# Tuning a minibinder against a Spirochaeta africana response regulator

The target comes from a Spirochaeta africana response regulator that contains a CheY-like receiver domain and an AraC-type DNA-binding domain.

Target sequence: MVTAMDKKQYSIMIVEDEPVTAMGLQTRLRILGHSVIGIAATGEEAFQLVRSEKPDLVLLDVSLAGRASGIDVAKRLSIQLPDTRFAFLTAADAADLHREIHDLDPVAVIRKPLIDDLYIEMEDGVLQL

Starting binder, 63 residues: MTKSEKILKQAIKNFKELYDKYGYSSLEEQRKEFKEMLKSYGSISKEDKDKAFEIFKKEYLGE

The site centers on a target helix running through Pro19, Val20, Met23, Gly24, Gln26, Thr27, Arg28, Arg30 and Ile31, a mix of greasy and polar residues. Beside it lie a loop that includes Val36 to Ile39 and a further helix bearing Glu45 and Leu49. The binder approaches with two helices and the loop after the second.

Nothing here was measured in the lab: all structures and binding effects are computational predictions. Each variant is built from the best design so far, called the parent, and compared with it.

## 1. L18I + Y41F

The binder's Leu18 rests against the target's Gly24, Thr27 and Arg28, while its Tyr41 covers target Pro19 and Met23.

The modelled interaction gets much weaker, and the starting design remains the parent. With no reliable placement for the variant, there are no new contacts to inspect. Both mutations are conservative, one moving a branch and the other removing a hydroxyl, and the cause is unclear.

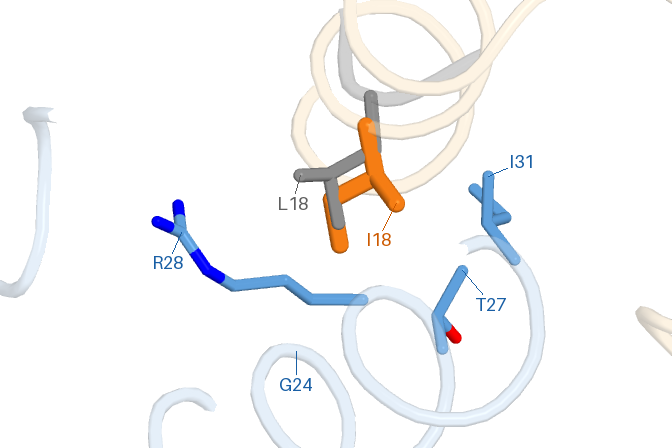
L18I, laid onto the parent's pose near target Gly24, Thr27, Arg28 and Ile31, with the old side chain gray, the new one orange and target residues blue. Here and below, any dashes link polar atoms that lie close in one sampled model; some don't hold up in repeat predictions, and the text doesn't count them.

## 2. S40N + G42I

Ser40, at the end of the binder's second helix, hydrogen bonds to target Gln26. Gly42, in the binder's following loop, has no lasting contact.

The pair is predicted to be very helpful, and this variant becomes the parent. Asn40 keeps the Gln26 bond, lies against target Gly38, and adds hydrogen bonds to the backbone of target Val36 and Ile39. Ile42 reaches target Glu45 and Leu49. A longer polar group and a new hydrophobic side chain probably fasten the binder to this flank together, outweighing lost contacts on its first helix.

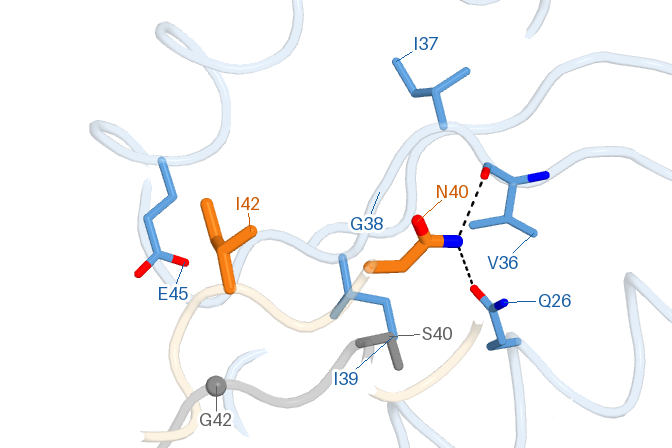
S40N and G42I beside target Gln26, Val36 to Ile39, and Glu45.

## 3. I12V + Y41F

Ile12, in the binder's first helix, has no steady partner on the target. Its Tyr41 now sits among target Pro19, Ala22, Met23 and Ile39.

The modelled interaction gets stronger, so both mutations carry forward. Val12 stays out of the interface, Phe41 contacts Ala22, Met23 and Ile39, and the binder's Phe15 and Phe34 join in around Met23. A ring without a hydroxyl may suit this nonpolar patch, though Val12 could contribute indirectly. Y41F also featured in variant 1, so its company evidently matters.

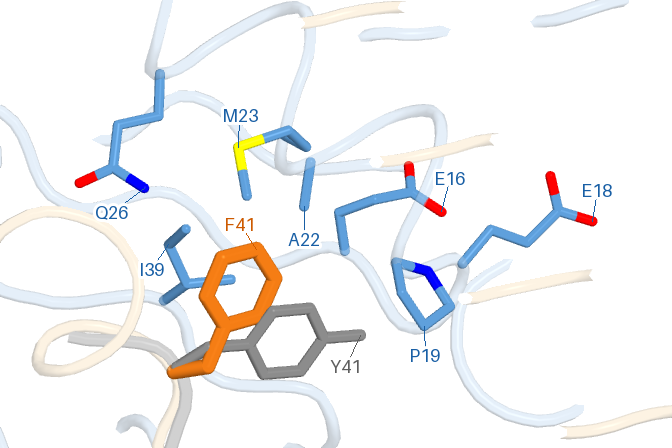
Y41F among target Pro19, Ala22, Met23 and Ile39.

## 4. F15M + Y22F + E33Q + I42D

On the binder, Phe15 touches target Met23 and Thr27, Tyr22 leans on target Ile31, and Glu33 forms a salt bridge with target Arg30. Ile42 meets target Glu45 and Leu49 and shares a backbone hydrogen bond with Ile39.

This set is predicted to be very harmful, leaving no trustworthy complex. Gln33 gives up a charge pair, and Asp42 would bring a negative charge close to Glu45. Either is a plausible cause, but neither is isolated.

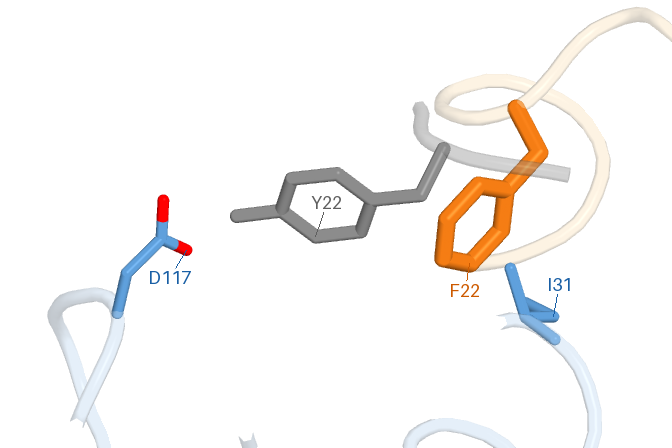
Y22F, laid onto the parent's pose, with target Ile31 and Asp117.

## 5. A11L + M37N + N40S + F41M

The binder's Ala11 faces target Val20 and Met23, and its Met37 lies along target Gln26, Thr27 and Arg30. Asn40 bonds to the target's Gln26 and loop, and Phe41 fills the patch at target Ala22, Met23 and Ile39.

The modelled interaction weakens and the parent stays. Leu11 and Met41 both reach target Pro19, and Asn37 hydrogen bonds to Gln26 and Thr27. However, Ser40 loses the bond to target Val36, Met41 leaves Ala22, and binder Ile42 loses its backbone bond to Ile39. A looser hold on the target loop may outweigh the gains.

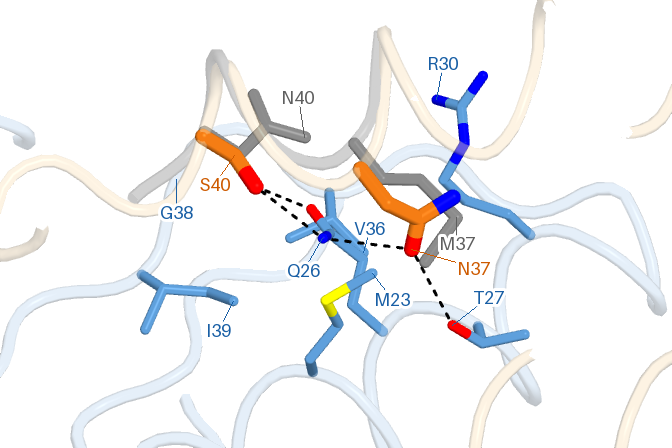
N40S and M37N near target Gln26, Thr27, Val36 and Ile39.

## 6. N14I + F15W + M37N + S43N

Two of these binder residues are lightly engaged: Asn14 grazes target Val20, and Ser43 grazes target Ala41 and Glu45. Phe15 and Met37 lie against the central target helix, both touching Thr27.

Predicted binding falls sharply, and no dependable pose emerges. Tryptophan adds bulk near Thr27 while asparagine removes hydrophobic surface, which may spoil the fit, though the four effects cannot be separated.

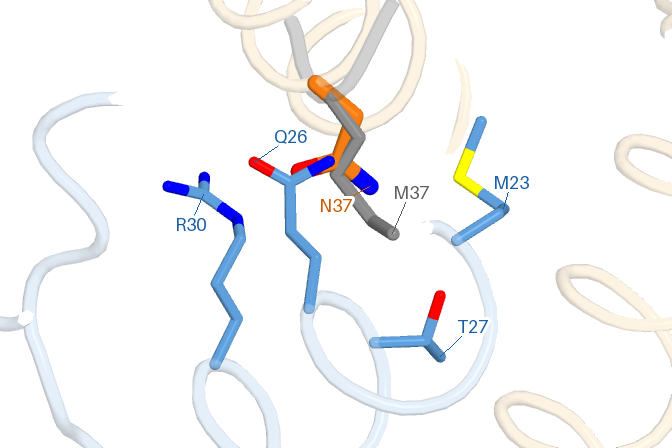
M37N facing target Met23, Gln26, Thr27 and Arg30.

## 7. F15L + L18R + Y19W + Y22H

The binder's Phe15, Leu18, Tyr19 and Tyr22 form a strip along its first helix, covering the target from Met23 through Thr27 and Arg28 to Ile31.

Here the modelled interaction gets far weaker, and the binder's position becomes uncertain. Arg18 would put a positive charge beside target Arg28, a likely liability, while the other three mutations reshape the rest of the strip.

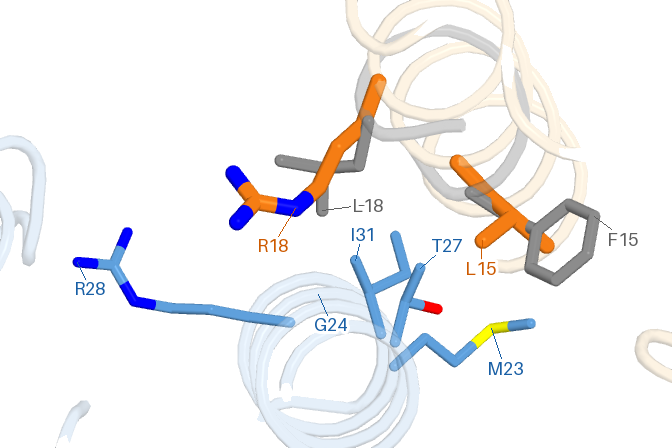
L18R and F15L against target Met23, Gly24, Thr27 and Arg28.

## 8. F41M + S43Y

In the binder's loop, Phe41 contacts target Ala22, Met23 and Ile39, while Ser43 only brushes target Ala41 and Glu45.

The combination is predicted to be strongly harmful. Met41 trades Ala22 for target Pro19, and Tyr43 hydrogen bonds to the backbone of target Glu16 while touching Pro19, Ala40 and Ala41. Elsewhere, binder Phe15 leaves Met23, Tyr22 leaves target Ile31, and Asn40 no longer nestles against Ile39. The new loop contacts may pull the binder away from its established ones.

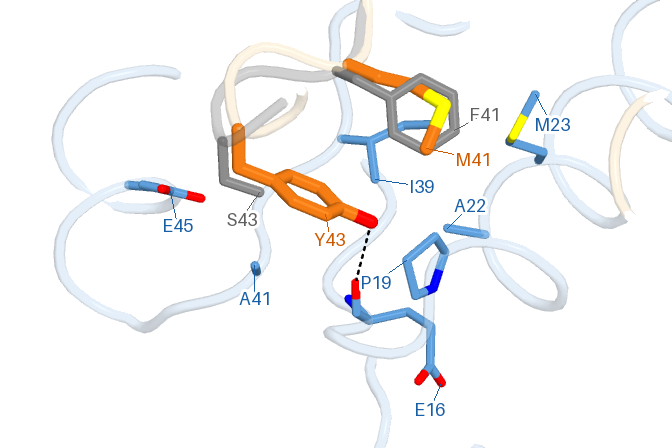
F41M and S43Y with target Glu16, Pro19, Ala22, Met23, Ile39 and Ala41.

## 9. E33P + L38F

Both positions are in the binder's second helix, where Glu33 pairs with target Arg30 and Leu38 just skims target Met23.

The modelled interaction becomes much weaker, with no convincing pose. Proline removes the salt bridge and lacks the backbone NH that a helix needs. That makes it the likelier culprit, although the bulkier Phe38 may add strain.

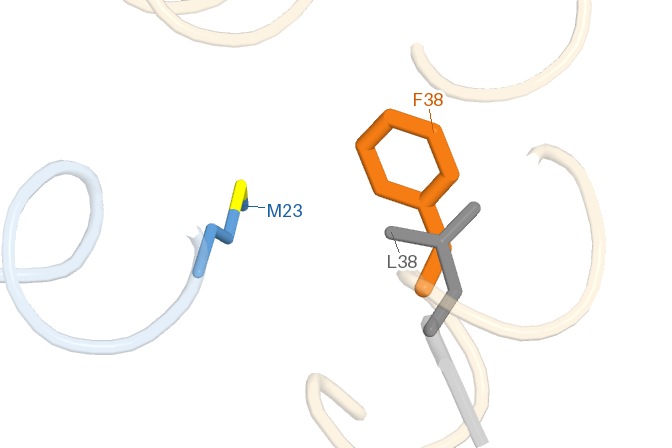
L38F next to target Met23.

## 10. Q10L + Y22L + M37L + S43K

The binder's Gln10 touches target Val20 and its Tyr22 touches target Ile31. Met37 runs along target Gln26, Thr27 and Arg30, and Ser43 sits lightly against target Ala41 and Glu45.

These mutations are predicted to do substantial harm, and the complex cannot be modelled reliably. Leucine near Val20 and lysine near Glu45 both look chemically reasonable. Leu22 may fall short of Ile31, or branched Leu37 may fit poorly, but the cause remains open.

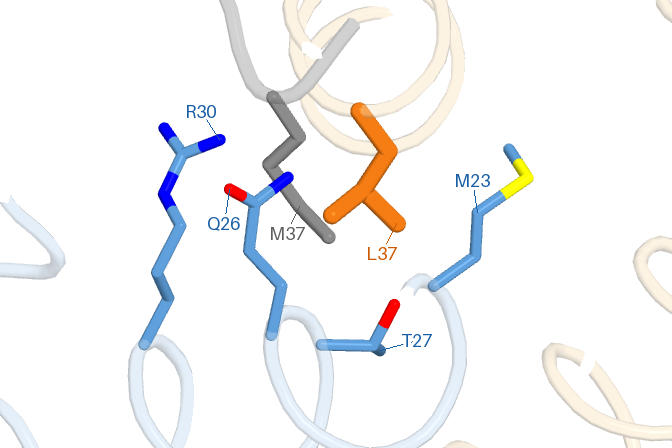
M37L opposite target Met23, Gln26, Thr27 and Arg30.

## 11. E36Y + N40F

The binder's Glu36 makes only glancing contact with target Arg30. Its Asn40 hydrogen bonds to target Gln26 and to the backbone of target Val36 and Ile39.

A large loss of predicted binding follows, and the binder finds no clear seat. Phenylalanine cannot replace asparagine's side-chain hydrogen bonds and probably crowds the target loop. Tyr36 also removes a negative charge near Arg30.

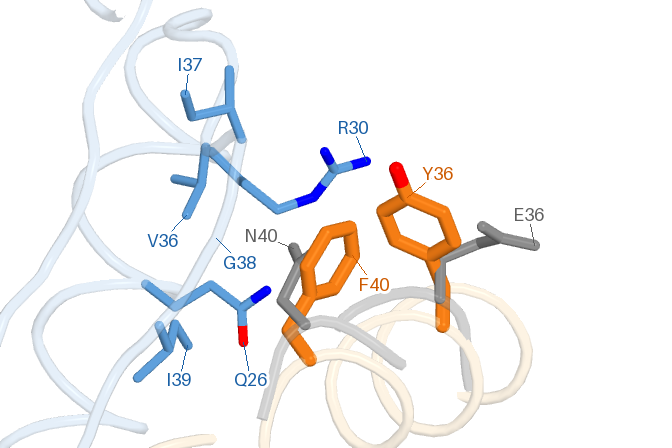
N40F and E36Y by target Gln26, Arg30 and Val36 to Ile39.

## 12. F15W + F34L

The binder's Phe15 and Phe34, one from each helix, converge on target Met23, and Phe15 also touches target Thr27.

The swap is predicted to be harmful. Trp15 keeps both contacts, but Leu34 hardly reaches Met23. Binder Met37 gains contact with Met23, while Ala11 loses it and Leu18 loses target Arg28. Enlarging one side chain and shrinking the other seems to unsettle the fit around the methionine.

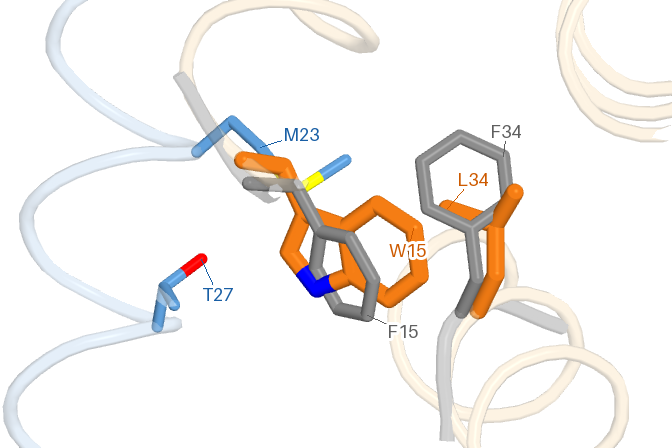
F15W and F34L around target Met23 and Thr27.

## 13. Y19Q + G23P + N40T + F41L

The binder's Tyr19 contacts target Thr27 and Ile31, and its Gly23 grazes Ile31. Asn40 and Phe41 hold the other end of the site, around target Gln26, Met23 and Ile39.

The modelled interaction gets much weaker, and no credible pose remains. Threonine probably cannot span asparagine's hydrogen bonds, Gln19 and Leu41 each give up a ring, and proline restricts a binder loop. Any of these could contribute.

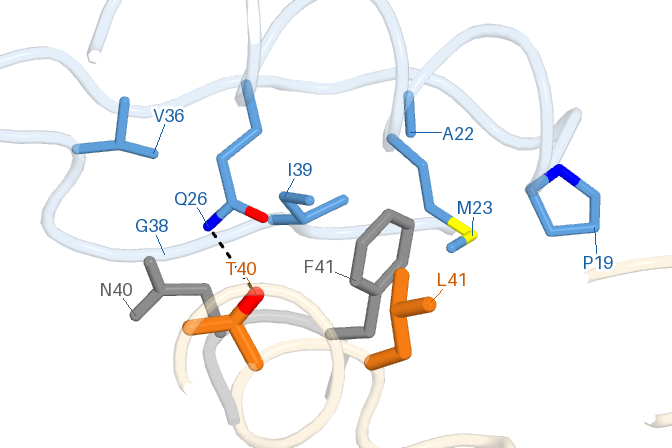
N40T and F41L near target Ala22, Met23, Gln26, Val36 and Ile39.

## 14. L18I + Y19M + Y24K + M37S

The binder's Leu18 and Tyr19 together cover target Gly24, Thr27, Arg28 and Ile31. Its Tyr24 has no consistent contact, and Met37 lies along target Gln26, Thr27 and Arg30.

All four carry forward, because the modelled interaction gets stronger. Ile18 and Met19 keep their predecessors' partners, and Lys24 stays off the interface. Ser37 retains a backbone-mediated hydrogen bond with Gln26 and touches target Met23. A small residue here may let the helices settle more comfortably, but the contacts do not clearly explain the gain. L18I, part of variant 1, is tolerated in this setting.

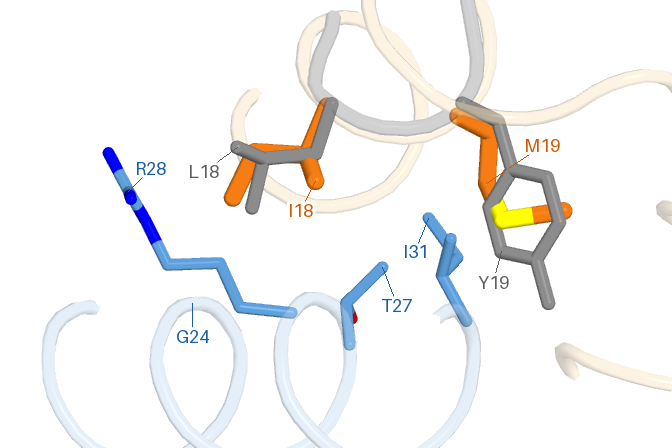
L18I and Y19M along target Gly24, Thr27, Arg28 and Ile31.

## 15. E33R + F41Y

The binder's Glu33 still pairs with target Arg30, and its Phe41 now contacts target Pro19, Ala22, Met23 and Ile39.

This pair is predicted to be highly harmful, and the binder adopts a different pose. Arg33 ends up at target Val20, while Tyr41 hydrogen bonds to target Thr21 and sits among Gly24, Leu25, Pro113 and Leu114. Earlier parents held the original site with Tyr41, so repulsion between Arg33 and Arg30 is the more likely trigger.

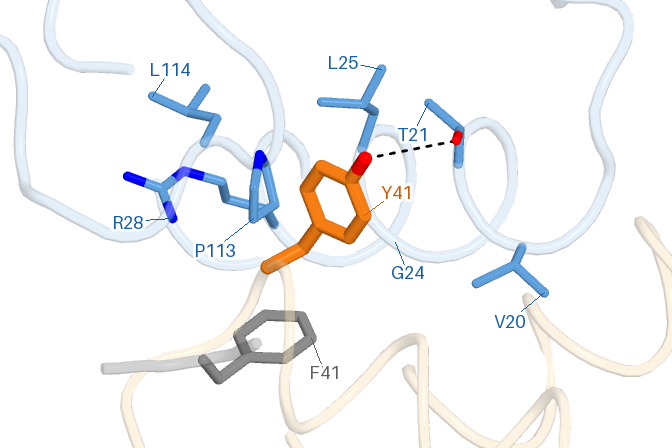
F41Y, with the old binder laid onto the new pose, near target Thr21, Gly24, Leu25, Pro113 and Leu114.

## 16. F15L + I42R

The binder's Phe15 rests on target Met23 and Thr27, and its Ile42 lies against target Ile39, Glu45 and Leu49.

Modelled binding drops steeply, with no well-defined complex. Arginine might seem a natural partner for Glu45, but it would replace a compact hydrophobic group beside Ile39 and Leu49. Leu15 also offers Met23 less surface, so the loss could come from either position.

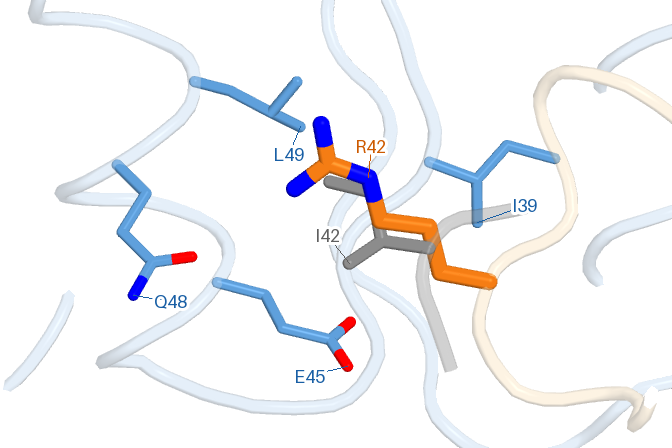
I42R beside target Ile39, Glu45, Gln48 and Leu49.

## 17. I18V + E33Y

The binder's Ile18 spans target Gly24, Thr27 and Arg28, and its Glu33 supplies the salt bridge to target Arg30.

The modelled interaction gets weaker, so the parent stands. Val18, one carbon shorter, no longer reaches Gly24. Tyr33 has only a hydrogen bond with Arg30 involving the backbone, while binder Glu36 takes over the salt bridge and Ser37 adds a hydrogen bond. That substitute pairing may soften the loss.

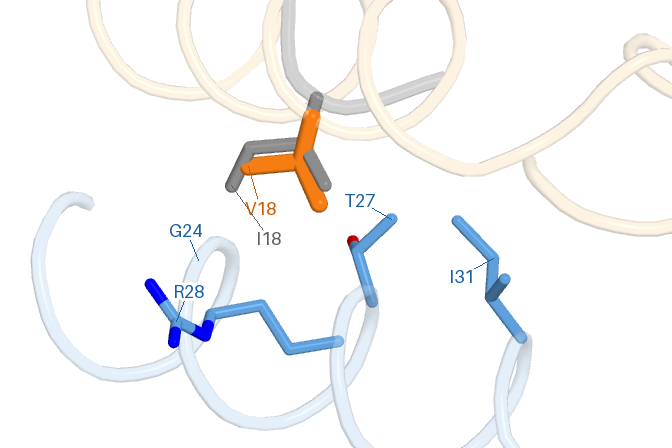
I18V facing target Gly24, Thr27, Arg28 and Ile31.

## 18. N14F + I18R + E33Y + F41I

The binder's Asn14 now hydrogen bonds to the backbone of target Val20. Ile18 contacts target Gly24, Thr27 and Arg28, Glu33 pairs with target Arg30, and Phe41 occupies the patch by target Met23 and Ile39.

The set is predicted to be severely harmful, and the binder cannot be placed with any certainty. It removes a hydrogen bond, a charge pair and a well-seated ring, and again puts arginine near Arg28. The damage is probably shared.

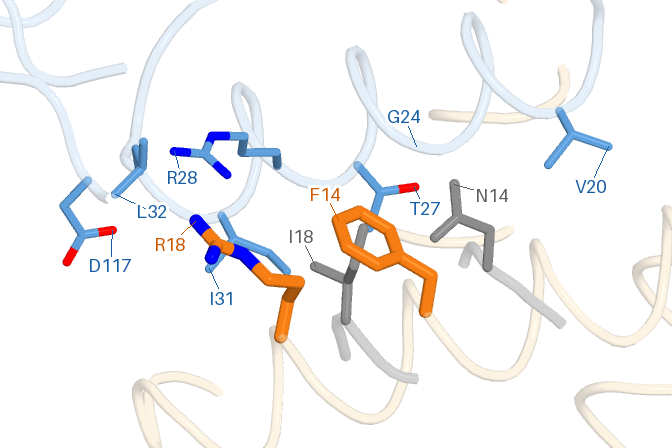
I18R and N14F near target Val20, Gly24, Thr27 and Arg28.

## The best design and what the target wants

Variant 14 is the best design: MTKSEKILKQAVKNFKEIMDKYGKSSLEEQRKEFKESLKNFISISKEDKDKAFEIFKKEYLGE

It carries I12V + L18I + Y19M + Y24K + M37S + S40N + Y41F + G42I. Its modelled interaction is much stronger than the starting design's, and its interface is predicted with confidence.

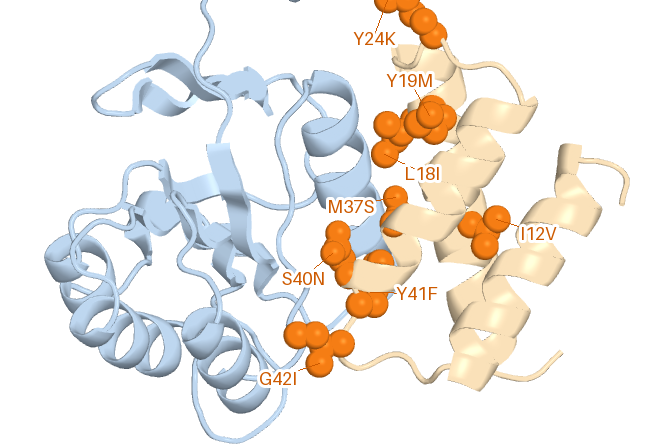
The final complex, with the target pale blue, the binder pale orange and side chains that differ from the start as orange spheres.

The predictions favor hydrophobic cover along the target's central helix. Binder Phe15, Phe34 and Phe41 surround target Met23, with Phe41 also reaching Pro19, Ala22 and Ile39. Leucine or isoleucine at binder position 18 spans target Gly24 to Arg28, and Met19 and Tyr22 cover target Ile31.

At the edges, they favor specific partners: Glu33 for target Arg30, Asn40 for target Gln26 and the loop backbone, and Ile42 for target Ile39 and Leu49. Asn14 and Ser43 add hydrogen bonds to target Val20 and Glu45, and a small serine is enough at binder position 37.

They disfavor arginine at binder positions 18 and 33, opposite the target's own arginines, and either charge at 42. Variants that replace Phe15 or Asn40, or put a nonaromatic residue at 41, also fare worse. Every mutation was tried in company, so these preferences are inferences from combinations.